The target was a cysteine hydrolase from Fusibacter.

Target sequence: MDALVVVDMQKGIFNKKHIRVYDDEVLISRINHMIDKCHLLGIPVIFLRYTGSYVLTPGTENWDIINELHFEENDVLIDKYCSDAFEAEAFVQALNELGIRHVYISGVFSHGCVQATVMGAVHKRYDVSLIEDAHSNLAPQANRIIDSVNSRMKKLGVSLLTTSDFIEYVKNT

Starting binder sequence: SNYDKAEKTMEEVVDEYRVELMQVPGPGDRRGVIRALENQLERVGDKYRVPRDAAQALADRLAAPVRQ

Predicted structure:
Amino acid sequence: MDALVVVDMQKGIFNKKHIRVYDDEVLISRINHMIDKCHLLGIPVIFLRYTGSYVLTPGTENWDIINELHFEENDVLIDKYCSDAFEAEAFVQALNELGIRHVYISGVFSHGCVQATVMGAVHKRYDVSLIEDAHSNLAPQANRIIDSVNSRMKKLGVSLLTTSDFIEYVKNT
Amino acid sequence: SNYDKAEKTMEEVVDEYRVELMQVPGPGDRRGVIRALENQLERVGDKYRVPRDAAQALADRLAAPVRQ
């Protein structure tokens, strides 16, 4: 069974005063298109929240998922304290309870939690795909980081697909 | 003053990069984020027209806690 995983799309990351997530409006639009398709097809959507003591602190507004995402009450919401989501027992438990064998990774940051979670999936022997046009990081050289992470994951044998490819794929399965 | 405005803005910029730095485990990726931070601090000094040497010293002091 497949799941869409949305990494760290939190208010404290997207409400910064001086720097911005690269291509943030496009990123949000692509993730929402995938979320909407998953909701229509009954595919689980798992939202991850990075949780820290100084930044992204539990119970604060900054910790919450951004309002722009089509997050619904029945979606899975997992808090994690490390970059690699597979270090979170609650995440692994949710995957097992739902019978998930293939995770599709999107969100922020490309070279942080996104990359770490892709590698965590590989190390834990899950099937994993990186949605190559639905992850990002902070400007100004963010596009080079995105390309570098995509290239690195491809060289390691990780499956890559675009948002459009994901939508076509799940429609046919 | 312009220096005081630059200092406050630089403090905010450093704090904003903290989330990304917390997630990035490899020294190569960390150097890239630190380079981006340093470039942004330089732009702040220019924006407020702080003399270059003073702006650099300020940026170095404020960025030191997040460097390894």
């Amino acid at each position: 069974m497949d799941a869409l995983v949305v990494v760290d799309m939190q208010k404290g990351i997207f409400n910064k005063k001086h720097i911005r997530v690269y291509d943030d409006e496009v990123l949000i639009s692509r993730i929402n298109h995938m979320i909407d398709k998953c909701h229509l097809l009954g595919i689980p959507v798992i939202f991850l929240r990075y949780t820290g003591s100084y930044v992204l602190t539990p119970g604060t507004e900054n910790w919450d998922i951004i309002n722009e995402l089509h997050f619904e009450e029945n979606d899975v919401l997992i808090d994690k304290y490390c970059s690699d989501a597979f270090e979170a027992e609650a995440f692994v438990q949710a995957l097992n309870e739902l019978g998930i064998r293939h995770v599709y990774i999107s969100g922020v940051f490309s070279h942080g939690c996104v990359q770490a979670t892709v590698m965590g999936a590989v190390h834990k022997r899950y099937d994993v795909s990186l949605i190559e046009d639905a992850h990002s990081n902070l400007a100004p050289q963010a596009n080079r980081i995105i390309d570098s992470v995509n290239s690195r994951m491809k060289k390691l044998g990780v499956s890559l697909l675009t948002t459009s490819d994901f939508i076509e794929y799940v429609k046919n399965t | 003053s312009n220096y005081d405005k630059a200092e406050k803005t630089m403090e905010e910029v450093v704090d904003e990069y903290r989330v990304e730095l917390m997630q990035v485990p490899g020294p190569g990726d960390r150097r890239g984020v630190i380079r981006a931070l340093e470039n942004q601090l330089e732009r702040v000094g220019d924006k407020y027209r702080v003399p270059r040497d003073a702006a650099q010293a300020l940026a170095d002091r404020l960025a030191a806690p997040v460097r390894q």

All structures and binding effects described here were computed, and would need confirmation by experiment.

## Round 1

Once Glu16 to Asp, Gln23 to Met and Ala36 to Ser were made in the starting binder, the predicted interaction was undermined. The variant could not be placed reliably on the target. Gln23, on the binder's first helix, had hydrogen-bonded to target Asp8 and the backbone of Phe109 and Cys113. Methionine cannot donate such bonds, which may have contributed.

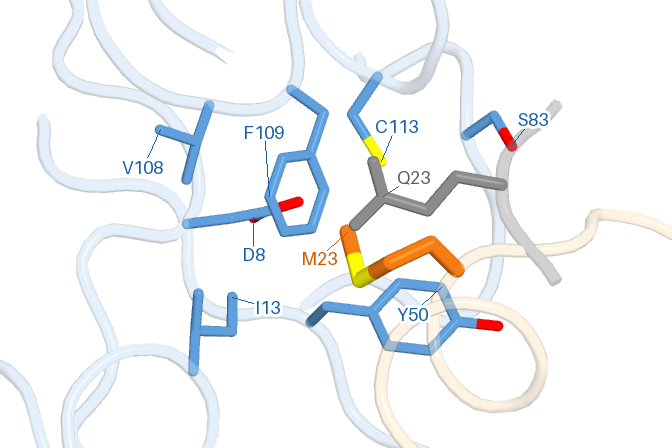
Gln23 to Met near target Asp8, Tyr50 and Phe109, with the old side chain gray, the new one orange and target residues blue. Only one of the repeated predictions is pictured each time, with dashes for its possible hydrogen bonds; the discussion ignores those that don't recur across predictions.

## Round 2

Following Glu16 to Asp, Gln23 to Met and Pro25 to Thr, the target was predicted to be bound far worse than by the starting design. Again no dependable binding position emerged. Glu16 had hydrogen-bonded to the backbone of the target's Lys17–Ile19 loop segment, which the shorter aspartate might have struggled to reach here. Pro25, in the loop after the first helix, had only grazed target His111.

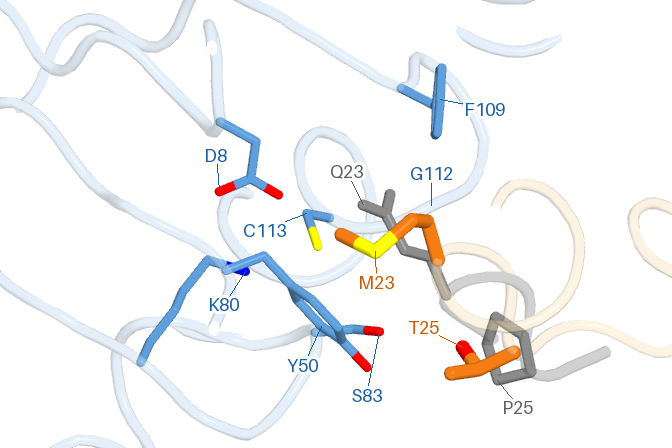
Gln23 to Met and Pro25 to Thr, laid onto the earlier design's pose, near target Asp8, Phe109 and Cys113.

## Round 3

When Gln23 to Met and Pro25 to Thr were applied, modelled binding weakened greatly relative to the starting design, and placement remained uncertain. Keeping Glu16 therefore offered no rescue. Met23 was common to all the variants so far, suggesting that the starting design relied on the polar Gln23, although that swap was never tested alone.

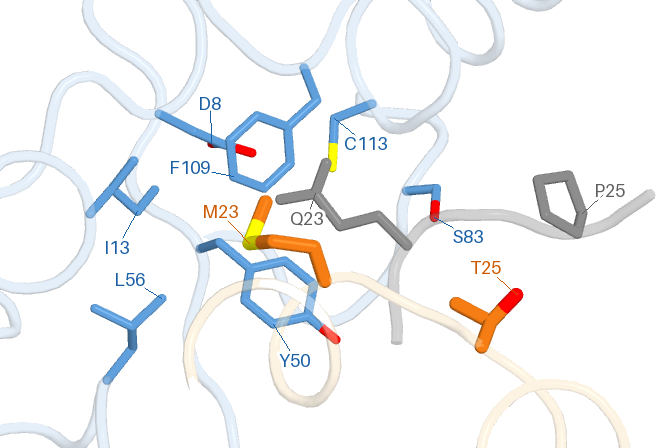
Gln23 to Met and Pro25 to Thr near target Asp8, Tyr50 and Phe109.

## Round 4

The mutant carrying Val13 to His, Glu16 to Trp, Glu20 to Gln and Val24 to Asp was expected to bind far less avidly than the starting design. Its orientation was unresolved. Tryptophan could not have accepted the target backbone's hydrogen bonds as Glu16 had, and Asp24 introduced a charge where valine had rested against target His111. Either could have hurt.

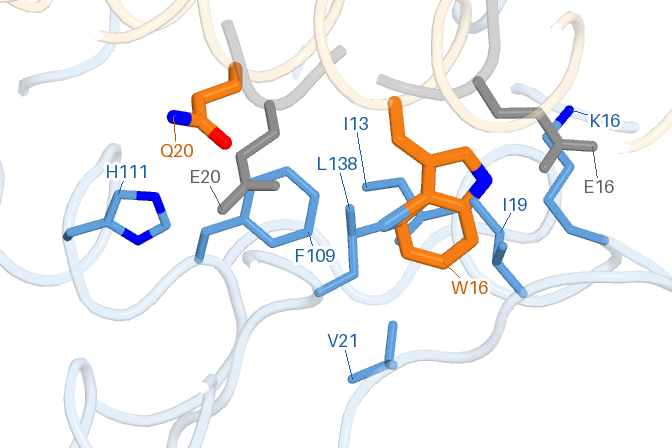
Glu16 to Trp and Glu20 to Gln near target Lys16, Ile19, Phe109 and His111.

## Round 5

With Met22 to Glu, Ala36 to Ser, Gln40 to His and Pro51 to Ser, the binder was predicted to grip the target more tightly than the starting design. Met22 had touched only target Tyr50. Glu22 extended along target Gly52–Tyr54 and hydrogen-bonded to the side chain and backbone of Ser53, plausibly because this loop offers donors suited to a carboxylate.

On the second helix, His40 lay against target His18, giving up glutamine's hydrogen bond there and its contact with target Ile19. Ser36 only brushed target Pro140, and Ser51 made no lasting contact. No swap could be credited alone, and all four were carried forward.

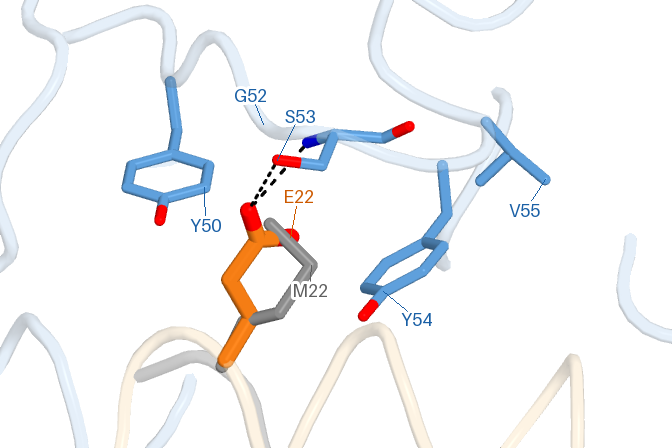
Met22 to Glu beside target Tyr50, Ser53 and Tyr54.

## Round 6

Glu16 to Asp, Gln23 to Met and Pro25 to Thr yielded a binder modelled to grip more firmly than the best design so far. Asp16 kept the hydrogen bonds to the backbone of target Lys17 and His18. Met23 lost glutamine's bond to target Cys113 but settled among target Asp8, Ile13, Tyr50, Phe109 and Cys113, a largely nonpolar pocket. Thr25 hydrogen-bonded to target Gln115 and the His111 backbone, using a hydroxyl and a backbone NH that proline lacks.

The same swaps had fared badly in round 2, so their value depended on the round 5 changes. Perhaps Glu22 now anchored the helix, making the polar bonds of Gln23 dispensable. All three were kept.

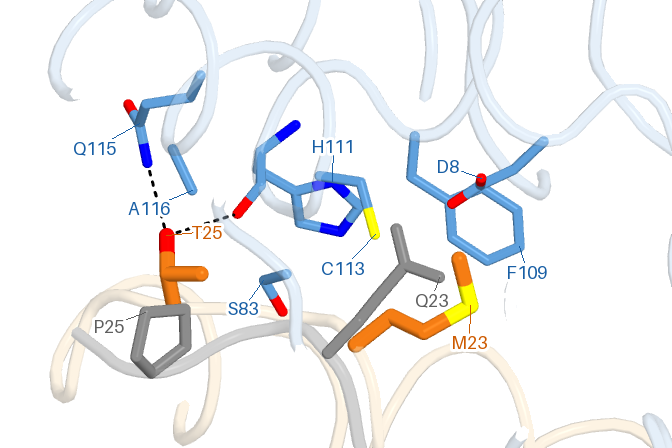
Gln23 to Met and Pro25 to Thr near target Phe109, His111 and Gln115.

## Round 7

Once Glu12 to Ile, Val13 to Tyr, Asp29 to Ala and Ser36 to Leu were made, the computed interaction fell far below that of the best design so far. No reliable complex was obtained. The swaps removed the acids that had formed salt bridges, Glu12 with target Lys17 and Asp29 with target Arg152, and added bulk beside target His18 and Pro140. These effects could not be separated.

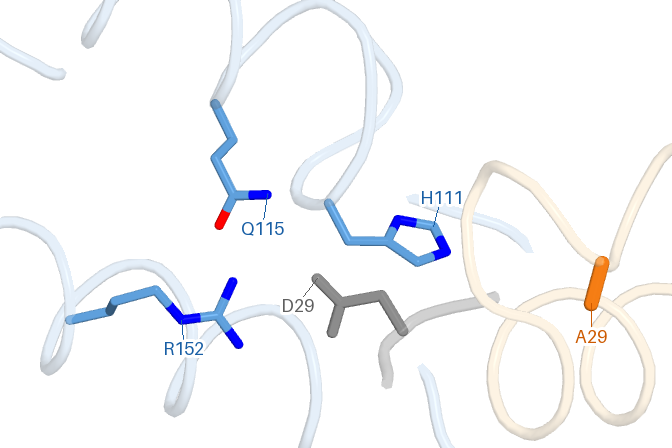
Asp29 to Ala, laid onto the earlier design's pose, near target His111, Gln115 and Arg152.

## Round 8

Following Thr25 to Ala and Val33 to Trp, predicted binding was far worse than for the best design so far. Ala25 retained none of threonine's contacts. Val33, on the second helix, had skimmed target His111, whereas Trp33 lay against target Tyr54, and the binder's Asp29 lost its salt bridge. The missing hydroxyl and the bulky ring may together have unseated this region.

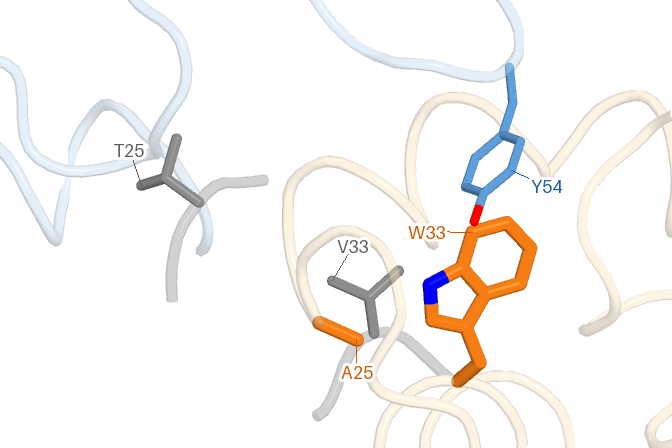
Thr25 to Ala and Val33 to Trp near target Tyr54, with the old binder laid onto the new pose.

## Round 9

When Asp16 to Ala and Glu22 to Phe were applied, modelled binding weakened relative to the best design so far. Ala16 still touched target Lys16 and Ile19, and Phe22 met target Tyr50 and Tyr54, but both positions lost their hydrogen bonds. Nonpolar contact apparently did not replace carboxylates bonded to the target's loops.

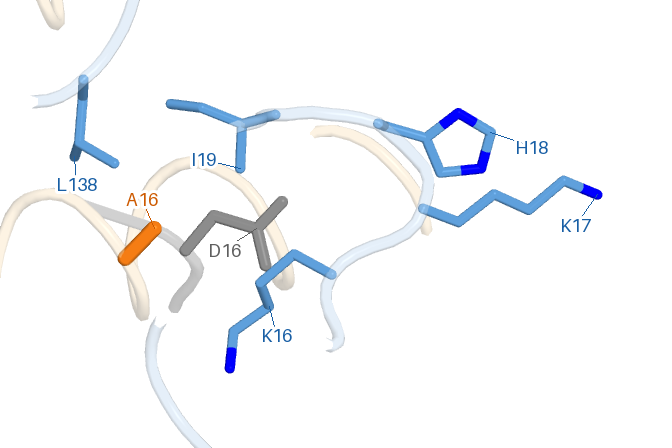
Asp16 to Ala beside target Lys16, Lys17, His18 and Ile19.

## Round 10

The mutant with Glu20 to Gln and Asp29 to Arg was expected to bind more avidly than the best design so far. Gln20 stayed against target Phe109 and Leu138 but lost the hydrogen bond to His111; a neutral amide may be easier to bury beside these nonpolar residues. Arg29 hydrogen-bonded to the target's His111 backbone, while the binder's Glu22 gained bonds to the backbone of target Tyr54 and Val55.

Arg29 also replaced the salt bridge to target Arg152 with a close approach of like charges, so the contacts explained the gain only partly. Both swaps were carried forward.

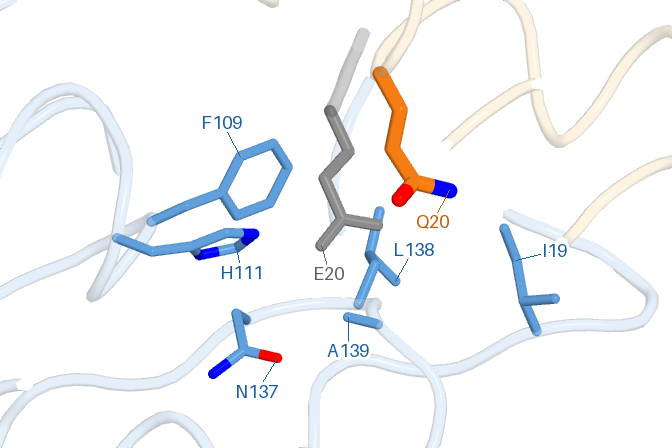
Glu20 to Gln near target Phe109, His111 and Leu138.

## Round 11

With Val19 to Ala, Gln20 to Glu and Met23 to Phe, the binder was predicted to grip far less tightly than the best design so far. Ala19 lost contact with target Leu56, Glu20 with target Phe109, and Phe23 with target Asp8. A smaller side chain, a restored charge and a rigid ring probably combined to loosen the central packing.

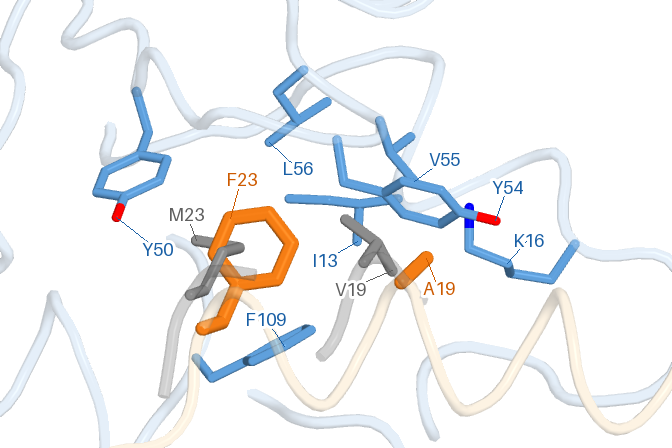
Met23 to Phe and Val19 to Ala near target Ile13, Tyr50, Leu56 and Phe109.

## Round 12

Glu12 to Leu and Met23 to Tyr yielded a binder modelled to grip far less firmly than the best design so far. Its position on the target was uncertain. Leucine could not reproduce the hydrogen bond from Glu12 to target His18, and tyrosine may have been too bulky for the pocket that held the flexible Met23.

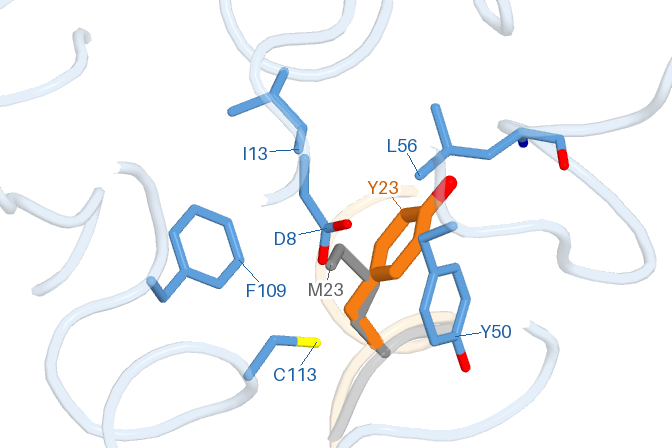
Met23 to Tyr, laid onto the earlier design's pose, near target Asp8, Tyr50 and Phe109.

## Round 13

Once Glu12 to Asp, Gln20 to Lys, Glu22 to Phe and Arg29 to Leu were made, the predicted interaction was severely undermined relative to the best design so far. The model settled on no trustworthy arrangement. Phe22 could not have sustained glutamate's bonds to the target's Ser53–Leu56 backbone, nor Leu29 the bond to target His111. Lys20 also brought a charge to a nonpolar patch.

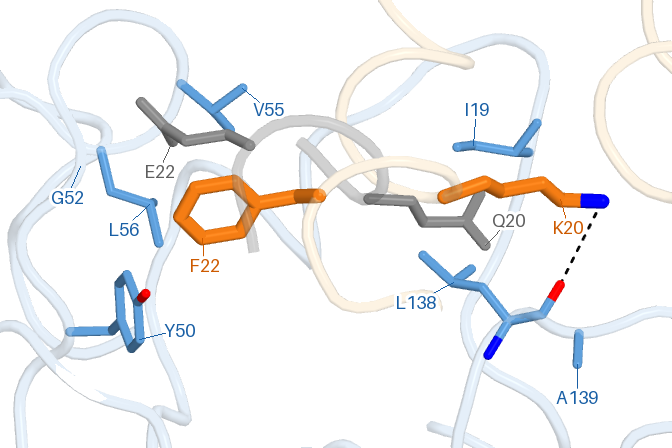
Glu22 to Phe and Gln20 to Lys near target Tyr50, Val55 and Leu138.

## Round 14

Following Asp16 to Asn and Arg18 to Trp, the target was predicted to be bound far worse than by the best design so far. The binder shifted, and Asn16 left the target's Lys16–Ile19 segment for Leu138. Trp18 touched target Tyr54, as arginine had. Position 16 may need a full negative charge beside the target's lysines, although tryptophan could also have caused the movement.

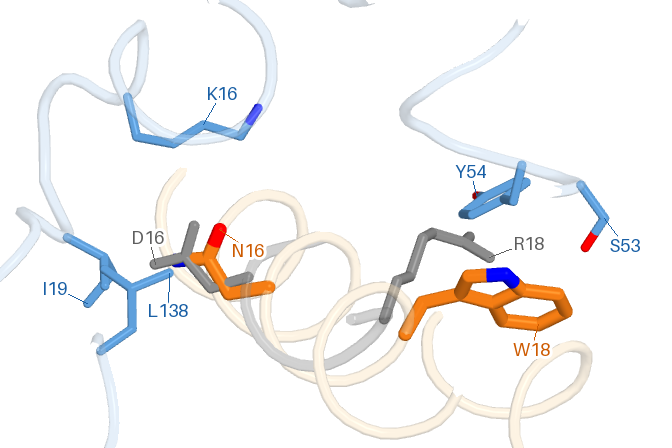
Asp16 to Asn and Arg18 to Trp near target Lys16, Tyr54 and Leu138, with the old binder laid onto the new pose.

## Round 15

When Asp16 to Leu, Glu22 to Lys, Arg29 to Tyr and Ser36 to Ala were applied, computed binding dropped far below that of the best design so far. The binder moved, with Leu16 turning to target Ile13, Ile19 and Leu138, and Lys22 retaining only target Tyr50. Ala36 left target Pro140. A new hydrogen bond from Tyr29 to target Arg152 apparently could not offset the loss of both acidic anchors.

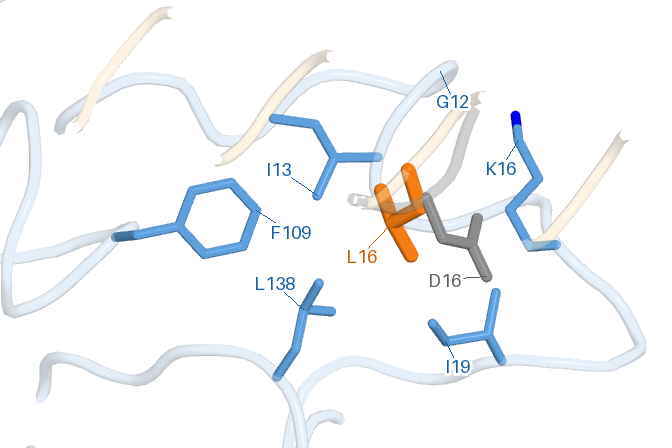
Asp16 to Leu near target Ile13, Ile19 and Leu138, with the old binder laid onto the new pose.

## Round 16

The mutant with Val13 to Lys and Tyr17 to Ile was expected to bind far less avidly than the best design so far. It could not be positioned with confidence. Val13 had rested on target His18, and Tyr17 on target Ile19. Adding positive charge near this lysine-bearing loop, or removing the aromatic ring, may have spoiled the fit.

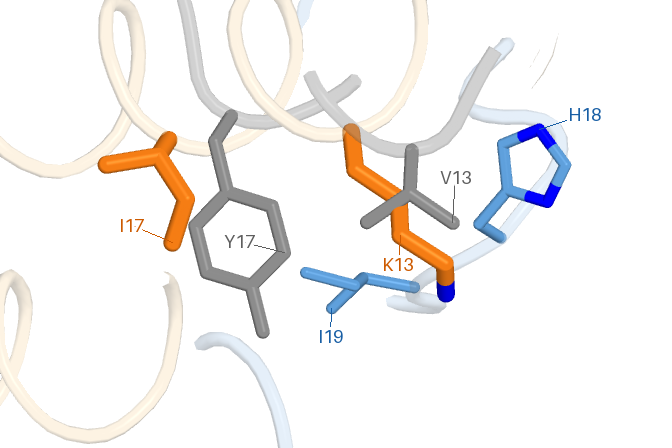
Val13 to Lys and Tyr17 to Ile near target His18 and Ile19.

## Round 17

With Glu12 to Asp, Asp16 to Leu and Glu22 to Lys, the binder was predicted to grip far less tightly than the best design so far. In a displaced pose, Asp12 took over the bonds to the backbone of target Lys17 and His18, while Leu16 made only packing contacts. Lys22 again kept just target Tyr50, and the binder's Met23 lost target Ile13 and Leu56. The helix seemed to have slipped, at the expense of its central packing.

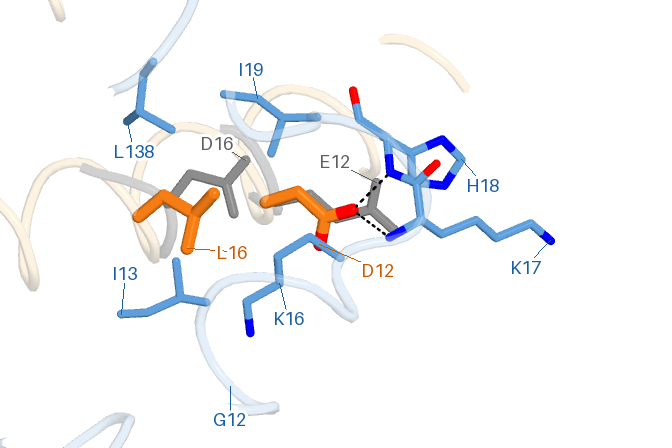
Asp16 to Leu and Glu12 to Asp near target Lys16, Lys17 and His18, with the old binder laid onto the new pose.

## Round 18

Glu12 to Gln, Arg18 to Thr and Met23 to Phe yielded a binder modelled to grip far less firmly than the best design so far. Gln12 kept the hydrogen bond to target His18 but left Lys17, and the short Thr18 scarcely reached target Tyr54. Phe23 filled much the same pocket as methionine, losing target Asp8 and gaining Cys113. These modest changes did not readily explain so large a drop.

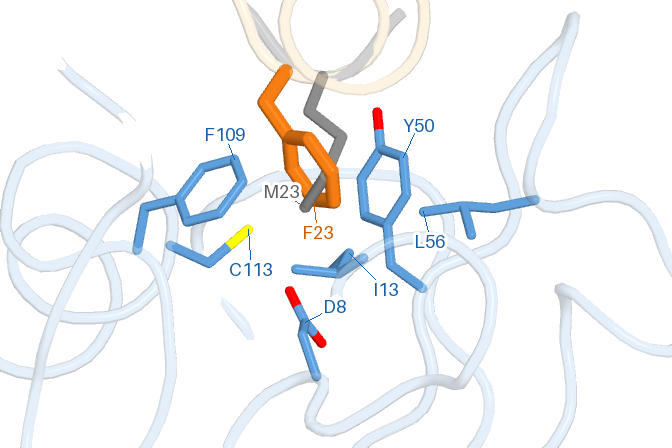
Met23 to Phe near target Asp8, Ile13, Tyr50 and Phe109.

## The resulting design

The best design overall came from round 10 and combined the swaps of rounds 5, 6 and 10. It was predicted to bind far better than the starting design, with a confidently modelled interface.

Final binder sequence: SNYDKAEKTMEEVVDDYRVQLEMVTGPGRRRGVIRSLENHLERVGDKYRVSRDAAQALADRLAAPVRQ

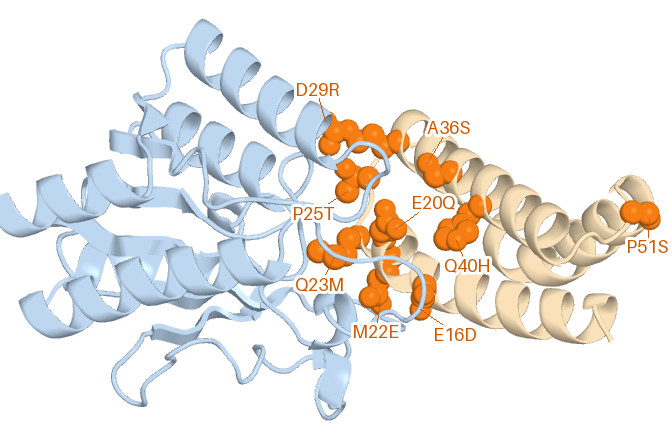
The whole final complex, with the target pale blue, the binder pale orange and the side chains that differ from the start as orange spheres.

## What the target favored

Because swaps were always made in groups, the preferences at single positions were inferred. The predictions favored a first helix anchored by acids at the target's loops: Asp16 against the Lys17–His18 backbone, supported by Glu12, and Glu22 against the Ser53–Leu56 backbone. With Glu22 and its accompanying swaps in place, they favored a flexible, nonpolar Met23 in the pocket lined by target Ile13, Tyr50, Leu56 and Phe109, and a neutral Gln20 against target Phe109 and Leu138.

The binder's Val13, Tyr17, Arg18 and Val19 supplied packing along the same helix, with lesser contacts from Ser36 and His40 on the second. Near target His111, the predictions favored hydrogen-bond donors, Thr25 and Arg29, although only Arg29 held a steady contact in the final model.

The predictions disfavored variants that removed the acid at binder position 12, 16 or 22, put an aromatic ring at 23, shortened the side chain at 18 or 19, or added bulk or charge at 13.